The target was a peptidoglycan-binding protein from Streptomyces.

Target sequence: MQLRYWKRTFVSGLAVAAIAAATLAGTSAAATAAPSGVPQAIAAEIAPQAVENLGLTVRQAKGVQRRYKETGYDPGTIDGYLGTNSWKAIQRGHRAQGRYSGPIDGIVGPETIKAQQRSLKQFWGYTGAIDGIAGPGTRAAFARFADWCVALYGY

Starting nanobody (VHH), numbered sequentially: ELQLVESGGGLVQAGGSLTVSCAASGFSLNDFPTGWSRQAPGKERELVAAILTDGKTEYADTVKGRFTISRDNAKNTLYLQMNSLKPEDTAMYYCAAGPYRVPLSNDDDSTYWGQGTQVTVSG

In silico complex, binder last:
């Protein structure tokens, strides 16, 4: 299933594809803020997975991951830790909706946060600036979206 | 886990009436804006009717006066009563649940839809 296809025909609800299509993501590498610094980390060919939950709990992040999986954007493992694969899924979702034009790299940088803020302002009560800074208002709105995802899937 | 299951679609003659329903499970319809959208062949999905969490209803201009949205909280079921049906009402009708306190939209960041029920109006 392709990302641009999702933007226009996602609501086709042809089952399957939109919601019922469960993609079993492969294993994501360790999604950790503290890479195995004491033990020798795996080399550059396996880049460390940066976890950035933006203040979400594990339960909330699982809801977000599940929502992206069910809408066709492989988030990686639904483990409650938004690592690189989860952020690539989020970037693809925002790109499909015209909110994001940067690379699909899983990096939580200013353009990724601006895309989040555009969605959160439109739907989840964010009232701040689209400034690319994940401040308290951005984090609170993201939690509201995550709580909805939790309610959808029963986490 | 949330499910929205639509039913009651079918073939109906122009000028006739039909009620479609949506059984919700895994959540209470009172907790979210809910509503109906439809998608005709070759067209974009459009919002038809909604009930907001405060009970206020909204309708597309093309259906005002002909369609009535309602819900039965005891059965956790949303209804769309369609009267004076026209061939242009032919579409797949989707039940939807949206984000708290905002109108329904065609965005996956905001709206979850059921699988739909087909309404065909022959003229």
């Amino acid at each position: 299933m392709q990302l641009r296809y999702w933007k226009r025909t996602f609501v086709s609800g042809l089952a399957v594809a939109a919601i019922a299509a469960a993609t079993l993501a492969g294993t994501s590498a360790a999604a950790t803020a503290a890479p195995s610094g004491v033990p020798q980390a795996i080399a550059a060919e396996i880049a460390p997975q940066a976890v950035e939950n933006l203040g979400l709990t594990v339960r909330q992040a699982k809801g977000v991951q599940r929502r992206y999986k069910e809408t066709g954007y492989d988030p990686g493992t639904i483990d409650g830790y938004l690592g690189t694969n989860s952020w690539k899924a989020i970037q693809r979702g925002h790109r499909a909706q015209g909110r994001y034009s940067g690379p699909i790299d899983g990096i939580v940088g200013p353009e990724t946060i601006k895309a989040q803020q555009r969605s959160l302002k439109q739907f989840w009560g964010y009232t701040g600036a689209i400034d690319g800074i994940a401040g308290p208002g951005t984090r609170a709105a993201f939690a509201r979206f995550a709580d909805w995802c939790v309610a959808l899937y029963g986490y | 886990e949330l499910q929205l299951v639509e039913s009651g679609g079918g073939l109906v003659q122009a000028g006739g009436s039909l009620t479609v329903s949506c059984a919700a499970s895994g959540f209470s319809l009172n907790d979210f804006p809910t509503g109906w959208s439809r998608q005709a062949p070759g067209k974009e999905r459009e919002l038809v009717a909604a009930i907001l969490t405060d009970g206020k209803t909204e309708y597309a201009d093309t259906v005002k006066g002909r369609f009535t949205i309602s819900r039965d909280n005891a059965k956790n079921t949303l209804y769309l009563q369609m009267n004076s049906l026209k061939p242009e009402d032919t579409a797949m009708y989707y039940c939807a649940a949206g984000p708290y306190r905002v109108p329904l939209s065609n965005d996956d960041d905001s709206t979850y839809w059921g699988q739909g029920t087909q309404v065909t109006v022959s003229g």

All structures and binding effects described here were computed, not measured in a laboratory.

Step 1 concerned p.Ser110Ile, which was predicted to hurt binding severely. Ser110, in the binder's CDR3, had rested against target Phe123, and with isoleucine there the binder could not be placed reliably. A branched, nonpolar side chain may have been too bulky for that spot. The starting design remained the parent sequence.

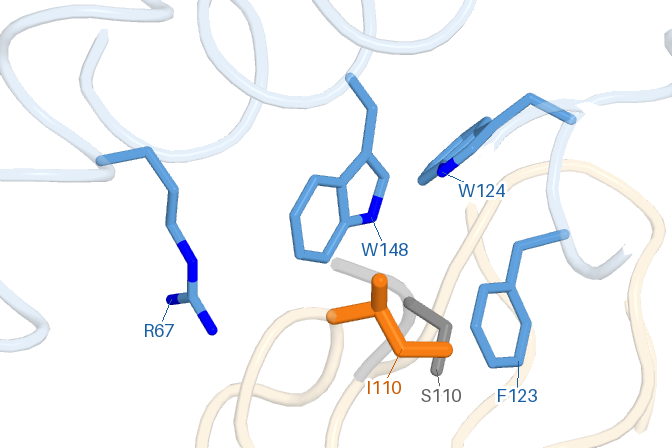
The p.Ser110Ile edit, with the old side chain in gray, the new one in orange, and target Arg67, Phe123, Trp124 and Trp148 in blue. Only one of the repeated predictions is pictured each time, with dashes for its possible hydrogen bonds; some don't hold up in repeat predictions, and the text doesn't count them.

Given p.Asp54Pro + p.Tyr59Leu in step 2, the model expected improved binding. Neither CDR2 position held a steady contact with the target before or after, although the binder shifted its pose. The contacts did not explain the gain, and neither edit could be credited alone. Both were carried into the parent sequence.

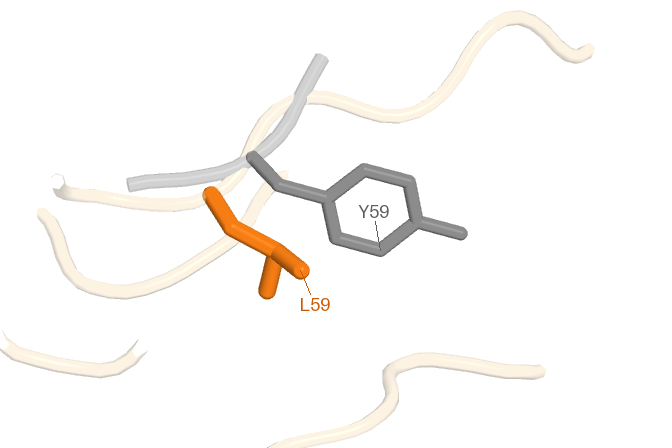
The p.Tyr59Leu edit, with no target residue near enough to draw.

When p.Gly98Ser was applied in step 3, predicted binding weakened sharply. Gly98 in CDR3 had only grazed target Trp148, yet the serine variant had no dependable pose. Glycine allows backbone angles that other residues resist, so the loop may have needed it for its shape. The edit was dropped.

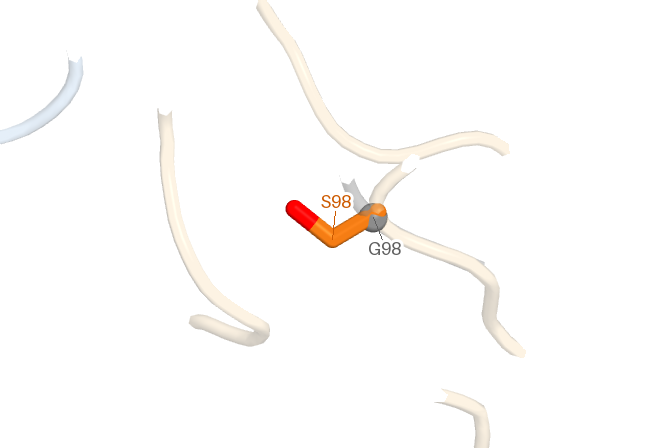
The p.Gly98Ser variant laid onto the parent's pose, with no target residue near enough to draw.

In the p.Asp107Lys variant of step 4, the modelled interaction was greatly weakened. Asp107 in CDR3 had formed a salt bridge with target Arg99 while lying against target Gln97 and Phe123. Lysine reversed the charge, probably setting up repulsion with the arginine, and no convincing complex emerged. The parent sequence kept its aspartate.

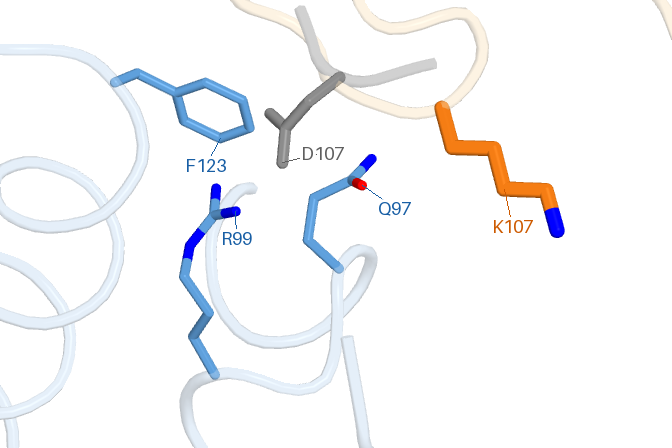
The p.Asp107Lys edit beside target Gln97, Arg99 and Phe123.

Step 5 turned to p.Asp107Tyr, which was predicted to hurt binding badly. An aromatic ring could in principle stack against target Phe123, but tyrosine offered no negative charge to target Arg99 and needed much more room. Either might explain why the binder's placement became uncertain. The edit was set aside.

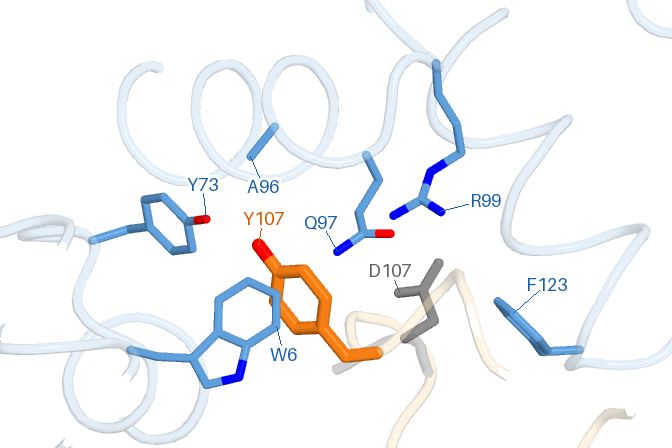
The p.Asp107Tyr variant laid onto the parent's pose, near target Trp6, Gln97, Arg99 and Phe123.

Given p.Asp108Asn + p.Thr111Asp in step 6, the model expected greatly diminished binding. Both CDR3 residues had made backbone hydrogen bonds to target Arg67, and Asp108 had also formed a salt bridge with it and touched target Thr71. The pair effectively moved a negative charge along the loop, leaving no reliable pose. The charge's location may have mattered, but the edits' effects could not be separated. Neither was kept.

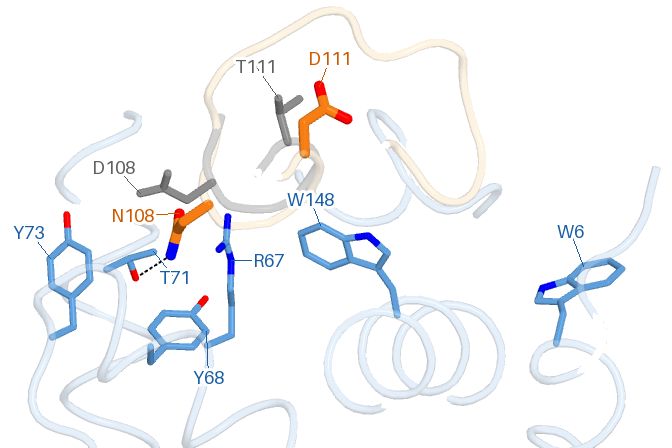
The p.Asp108Asn + p.Thr111Asp edits with target Arg67, Tyr68, Thr71 and Trp148.

When p.Asp108Glu was applied in step 7, computed binding fell steeply. Glutamate preserved the charge and the backbone hydrogen bond to target Arg67, but lost the salt bridge and the contact with target Thr71. In the shifted pose, binder Asp109 gave up target Ser119, Phe123 and Trp124 and gained a backbone hydrogen bond to Arg67. Binder Phe32 and Pro99 newly met target Trp148 and Phe123, respectively, without making up the loss. An extra methylene apparently pushed the loop out of register, and the edit was rejected.

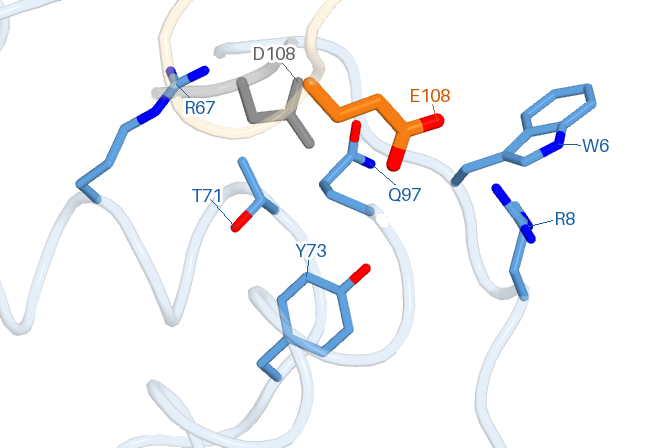
The p.Asp108Glu edit with target Arg67, Thr71 and Tyr73.

In the p.Asp109Asn variant of step 8, the predicted interaction was weakened. Asp109 in CDR3 had joined target Arg99 in a salt bridge, hydrogen-bonded to target Ser119, made a backbone hydrogen bond to target Trp124 and nestled against target Phe123 and Phe145. Asparagine instead lay against target Tyr68 and hydrogen-bonded to target Thr71. As the pose moved, binder Phe32 and Gly98 gained contacts with target Trp148, while binder Asp108 lost its salt bridge to target Arg67. Since aspartate and asparagine are similar in size, the charge had probably anchored this stretch. Asp109 stayed.

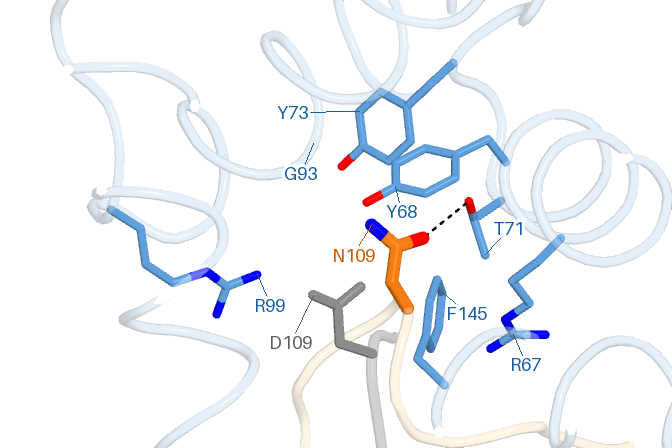
The p.Asp109Asn edit among target Arg67, Tyr68, Thr71, Arg99 and Phe145.

Step 9 brought p.Asp107Ile, which was predicted to do considerable harm to binding. Isoleucine offered a nonpolar surface to target Phe123 but could not pair with target Arg99, and no trustworthy pose was found. As with tyrosine, hydrophobic bulk seemed a poor substitute for the salt bridge. The parent sequence was unchanged.

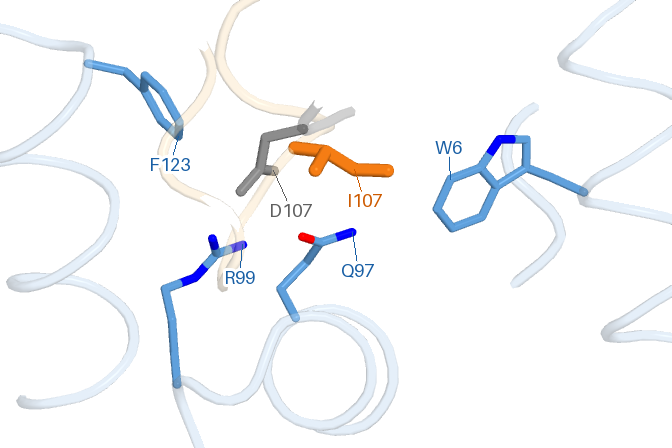
The p.Asp107Ile variant laid onto the parent's pose, with target Trp6, Gln97, Arg99 and Phe123.

Given p.Ser110Tyr in step 10, the model expected much poorer binding. Where serine had fitted against target Phe123, tyrosine left the binder without a well-defined position. Together with the isoleucine result, this suggested that the site had little room for a larger side chain, aliphatic or aromatic. Serine was retained.

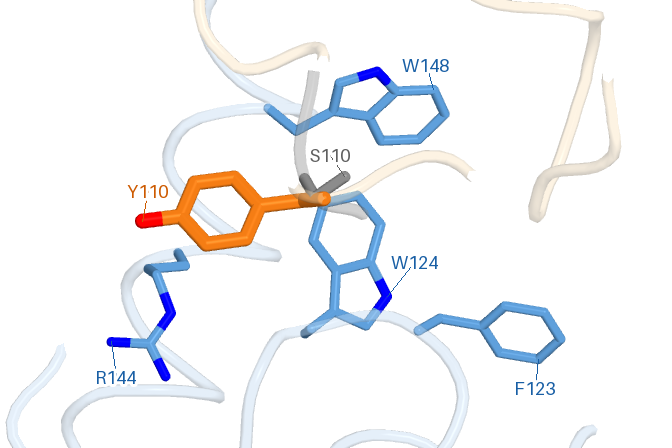
The p.Ser110Tyr edit beside target Phe123, Trp124, Arg144 and Trp148.

When p.Val102Phe + p.Asn106Tyr was applied in step 11, modelled binding weakened greatly. In CDR3, Val102 had leaned on target Phe123 and Asn106 had just brushed target Gln97. With aromatic rings at both positions, the complex could not be modelled with confidence. Crowding was a plausible cause, though either edit could have been responsible. Both were discarded.

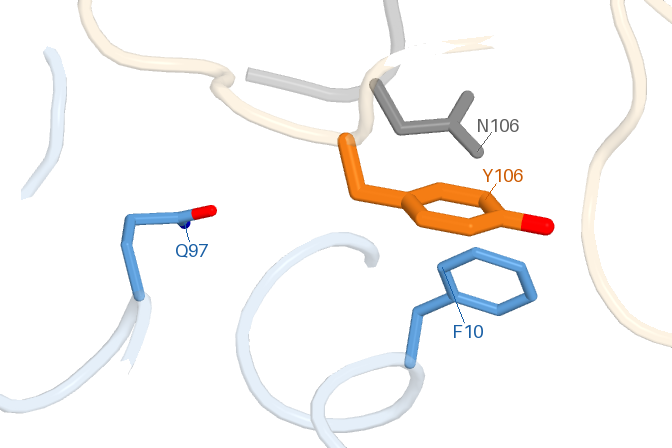
The p.Asn106Tyr edit with target Phe10 and Gln97.

In the p.Leu29Pro variant of step 12, the predicted interaction was strengthened. Neither leucine nor proline at this CDR1 position made a lasting target contact, but the pose shifted so that binder Asn106 and framework Trp113 settled against target Trp6. Proline restricts the backbone and may have acted indirectly through the shape of CDR1. The edit joined the parent sequence.

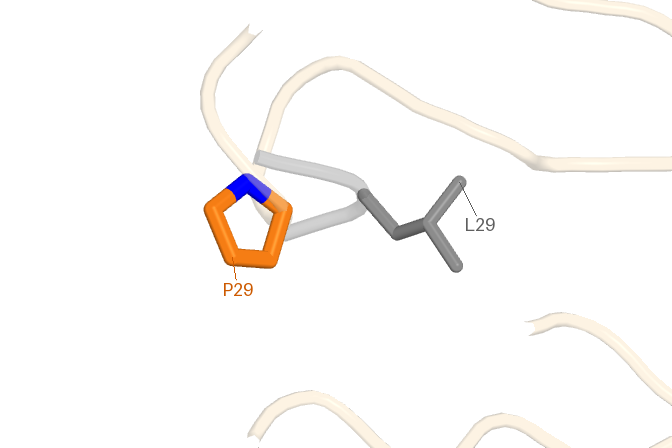
The p.Leu29Pro edit, with the earlier binder laid onto the new pose and no target residue near enough to draw.

Step 13 combined p.Glu58Asp + p.Asp107Ser, which was predicted to hurt binding severely. Glu58 in CDR2 had touched target Met1 and Gln2 and hydrogen-bonded to the Gln2 backbone, whereas the shorter aspartate held no steady contact. Ser107 still met target Phe123 but lost target Gln97 and the salt bridge to target Arg99. The pose changed, bringing binder Phe32 onto target Trp148 and taking binder Leu47 and Trp113 off target Trp6. Lost reach and lost charge could both have contributed, and neither edit was carried forward.

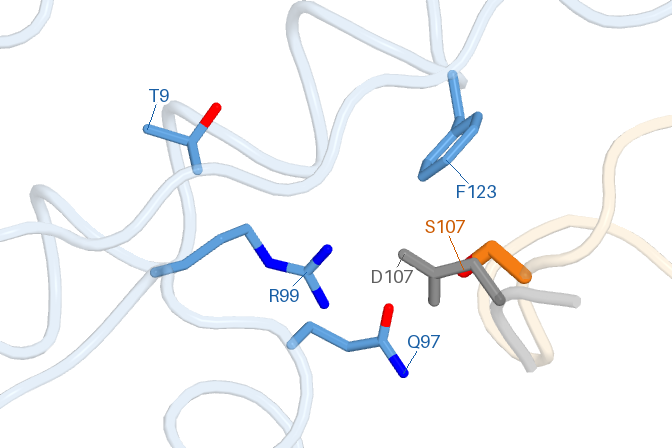
The p.Asp107Ser edit with target Thr9, Gln97, Arg99 and Phe123.

Given p.Gly26Tyr + p.Ser110Tyr in step 14, the model expected sharply diminished binding. Gly26 in CDR1 had made glancing contact with target Ala151, Ser110 had sat against target Phe123, and the variant had no credible pose. Because p.Ser110Tyr had fared very poorly alone, it may have sufficed here, leaving the effect of p.Gly26Tyr unknown. Both were dropped.

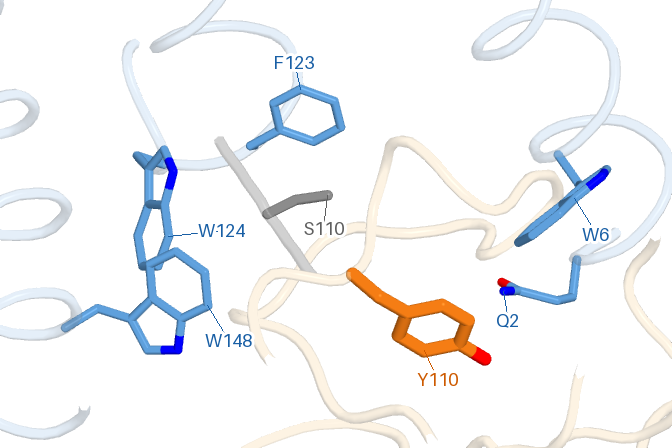
The p.Ser110Tyr edit, with the variant laid onto the parent's pose near target Phe123, Trp124 and Trp148.

When p.Asp107Asn was applied in step 15, predicted binding became far weaker. Asparagine stayed against target Gln97 and Phe123 and added a hydrogen bond to Gln97, but the salt bridge to target Arg99 disappeared. In the altered pose, binder Tyr112 reached target Trp148 while binder Leu47 and Trp113 left target Trp6. This near match in size pointed to the missing negative charge as the problem shared by every replacement tried at position 107. Aspartate was kept.

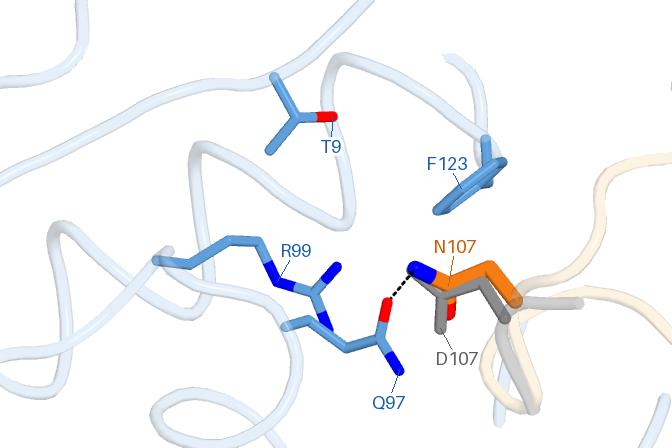
The p.Asp107Asn edit with target Thr9, Gln97, Arg99 and Phe123.

In the p.Val102Met variant of step 16, the computed interaction was weakened. Methionine touched target Phe123 as valine had, but the binder moved and its Leu47 and Trp113 again lost target Trp6. The longer, more flexible side chain may have kept the local contact at the expense of the wider fit. Valine remained.

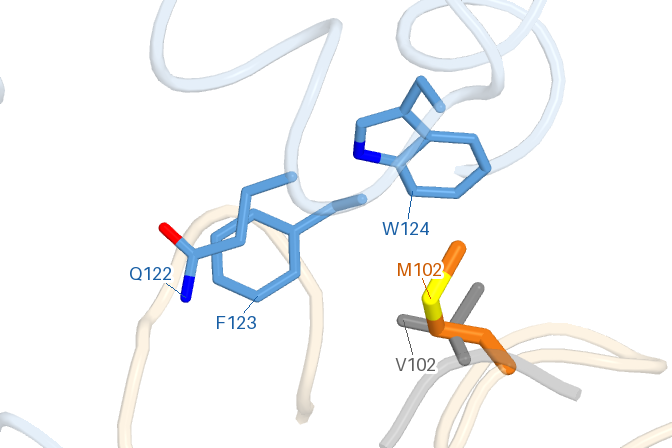
The p.Val102Met edit beside target Gln122, Phe123 and Trp124.

The best design overall carried p.Leu29Pro + p.Asp54Pro + p.Tyr59Leu. It was predicted to bind far better than the start, with moderate confidence in the modelled interface.

Final sequence: ELQLVESGGGLVQAGGSLTVSCAASGFSPNDFPTGWSRQAPGKERELVAAILTPGKTELADTVKGRFTISRDNAKNTLYLQMNSLKPEDTAMYYCAAGPYRVPLSNDDDSTYWGQGTQVTVSG

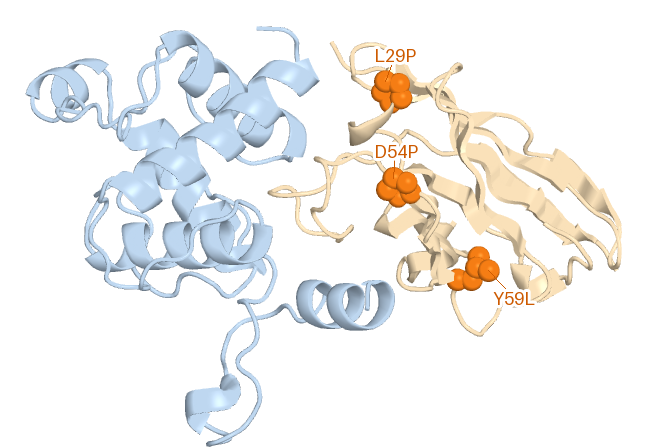
The whole final complex, with the target in pale blue, the binder in pale orange and the side chains that differ from the start as orange spheres.

The predictions favored a run of short, acidic side chains in CDR3: Asp107 and Asp109 paired with target Arg99, and Asp108 with target Arg67. Around them, they favored compact Val102 and Ser110 against target Phe123, and glycine at position 98. The favored pose also placed binder Glu58 at target Met1 and Gln2, and binder Leu47, Asn106 and Trp113 around target Trp6. Away from direct contact, the binder did better with Pro29 and with Pro54 and Leu59 as a pair. The changes to avoid, on these predictions, were removing or reversing charge in the aspartate run, lengthening Asp108, and adding bulk at binder positions 98, 102 or 110.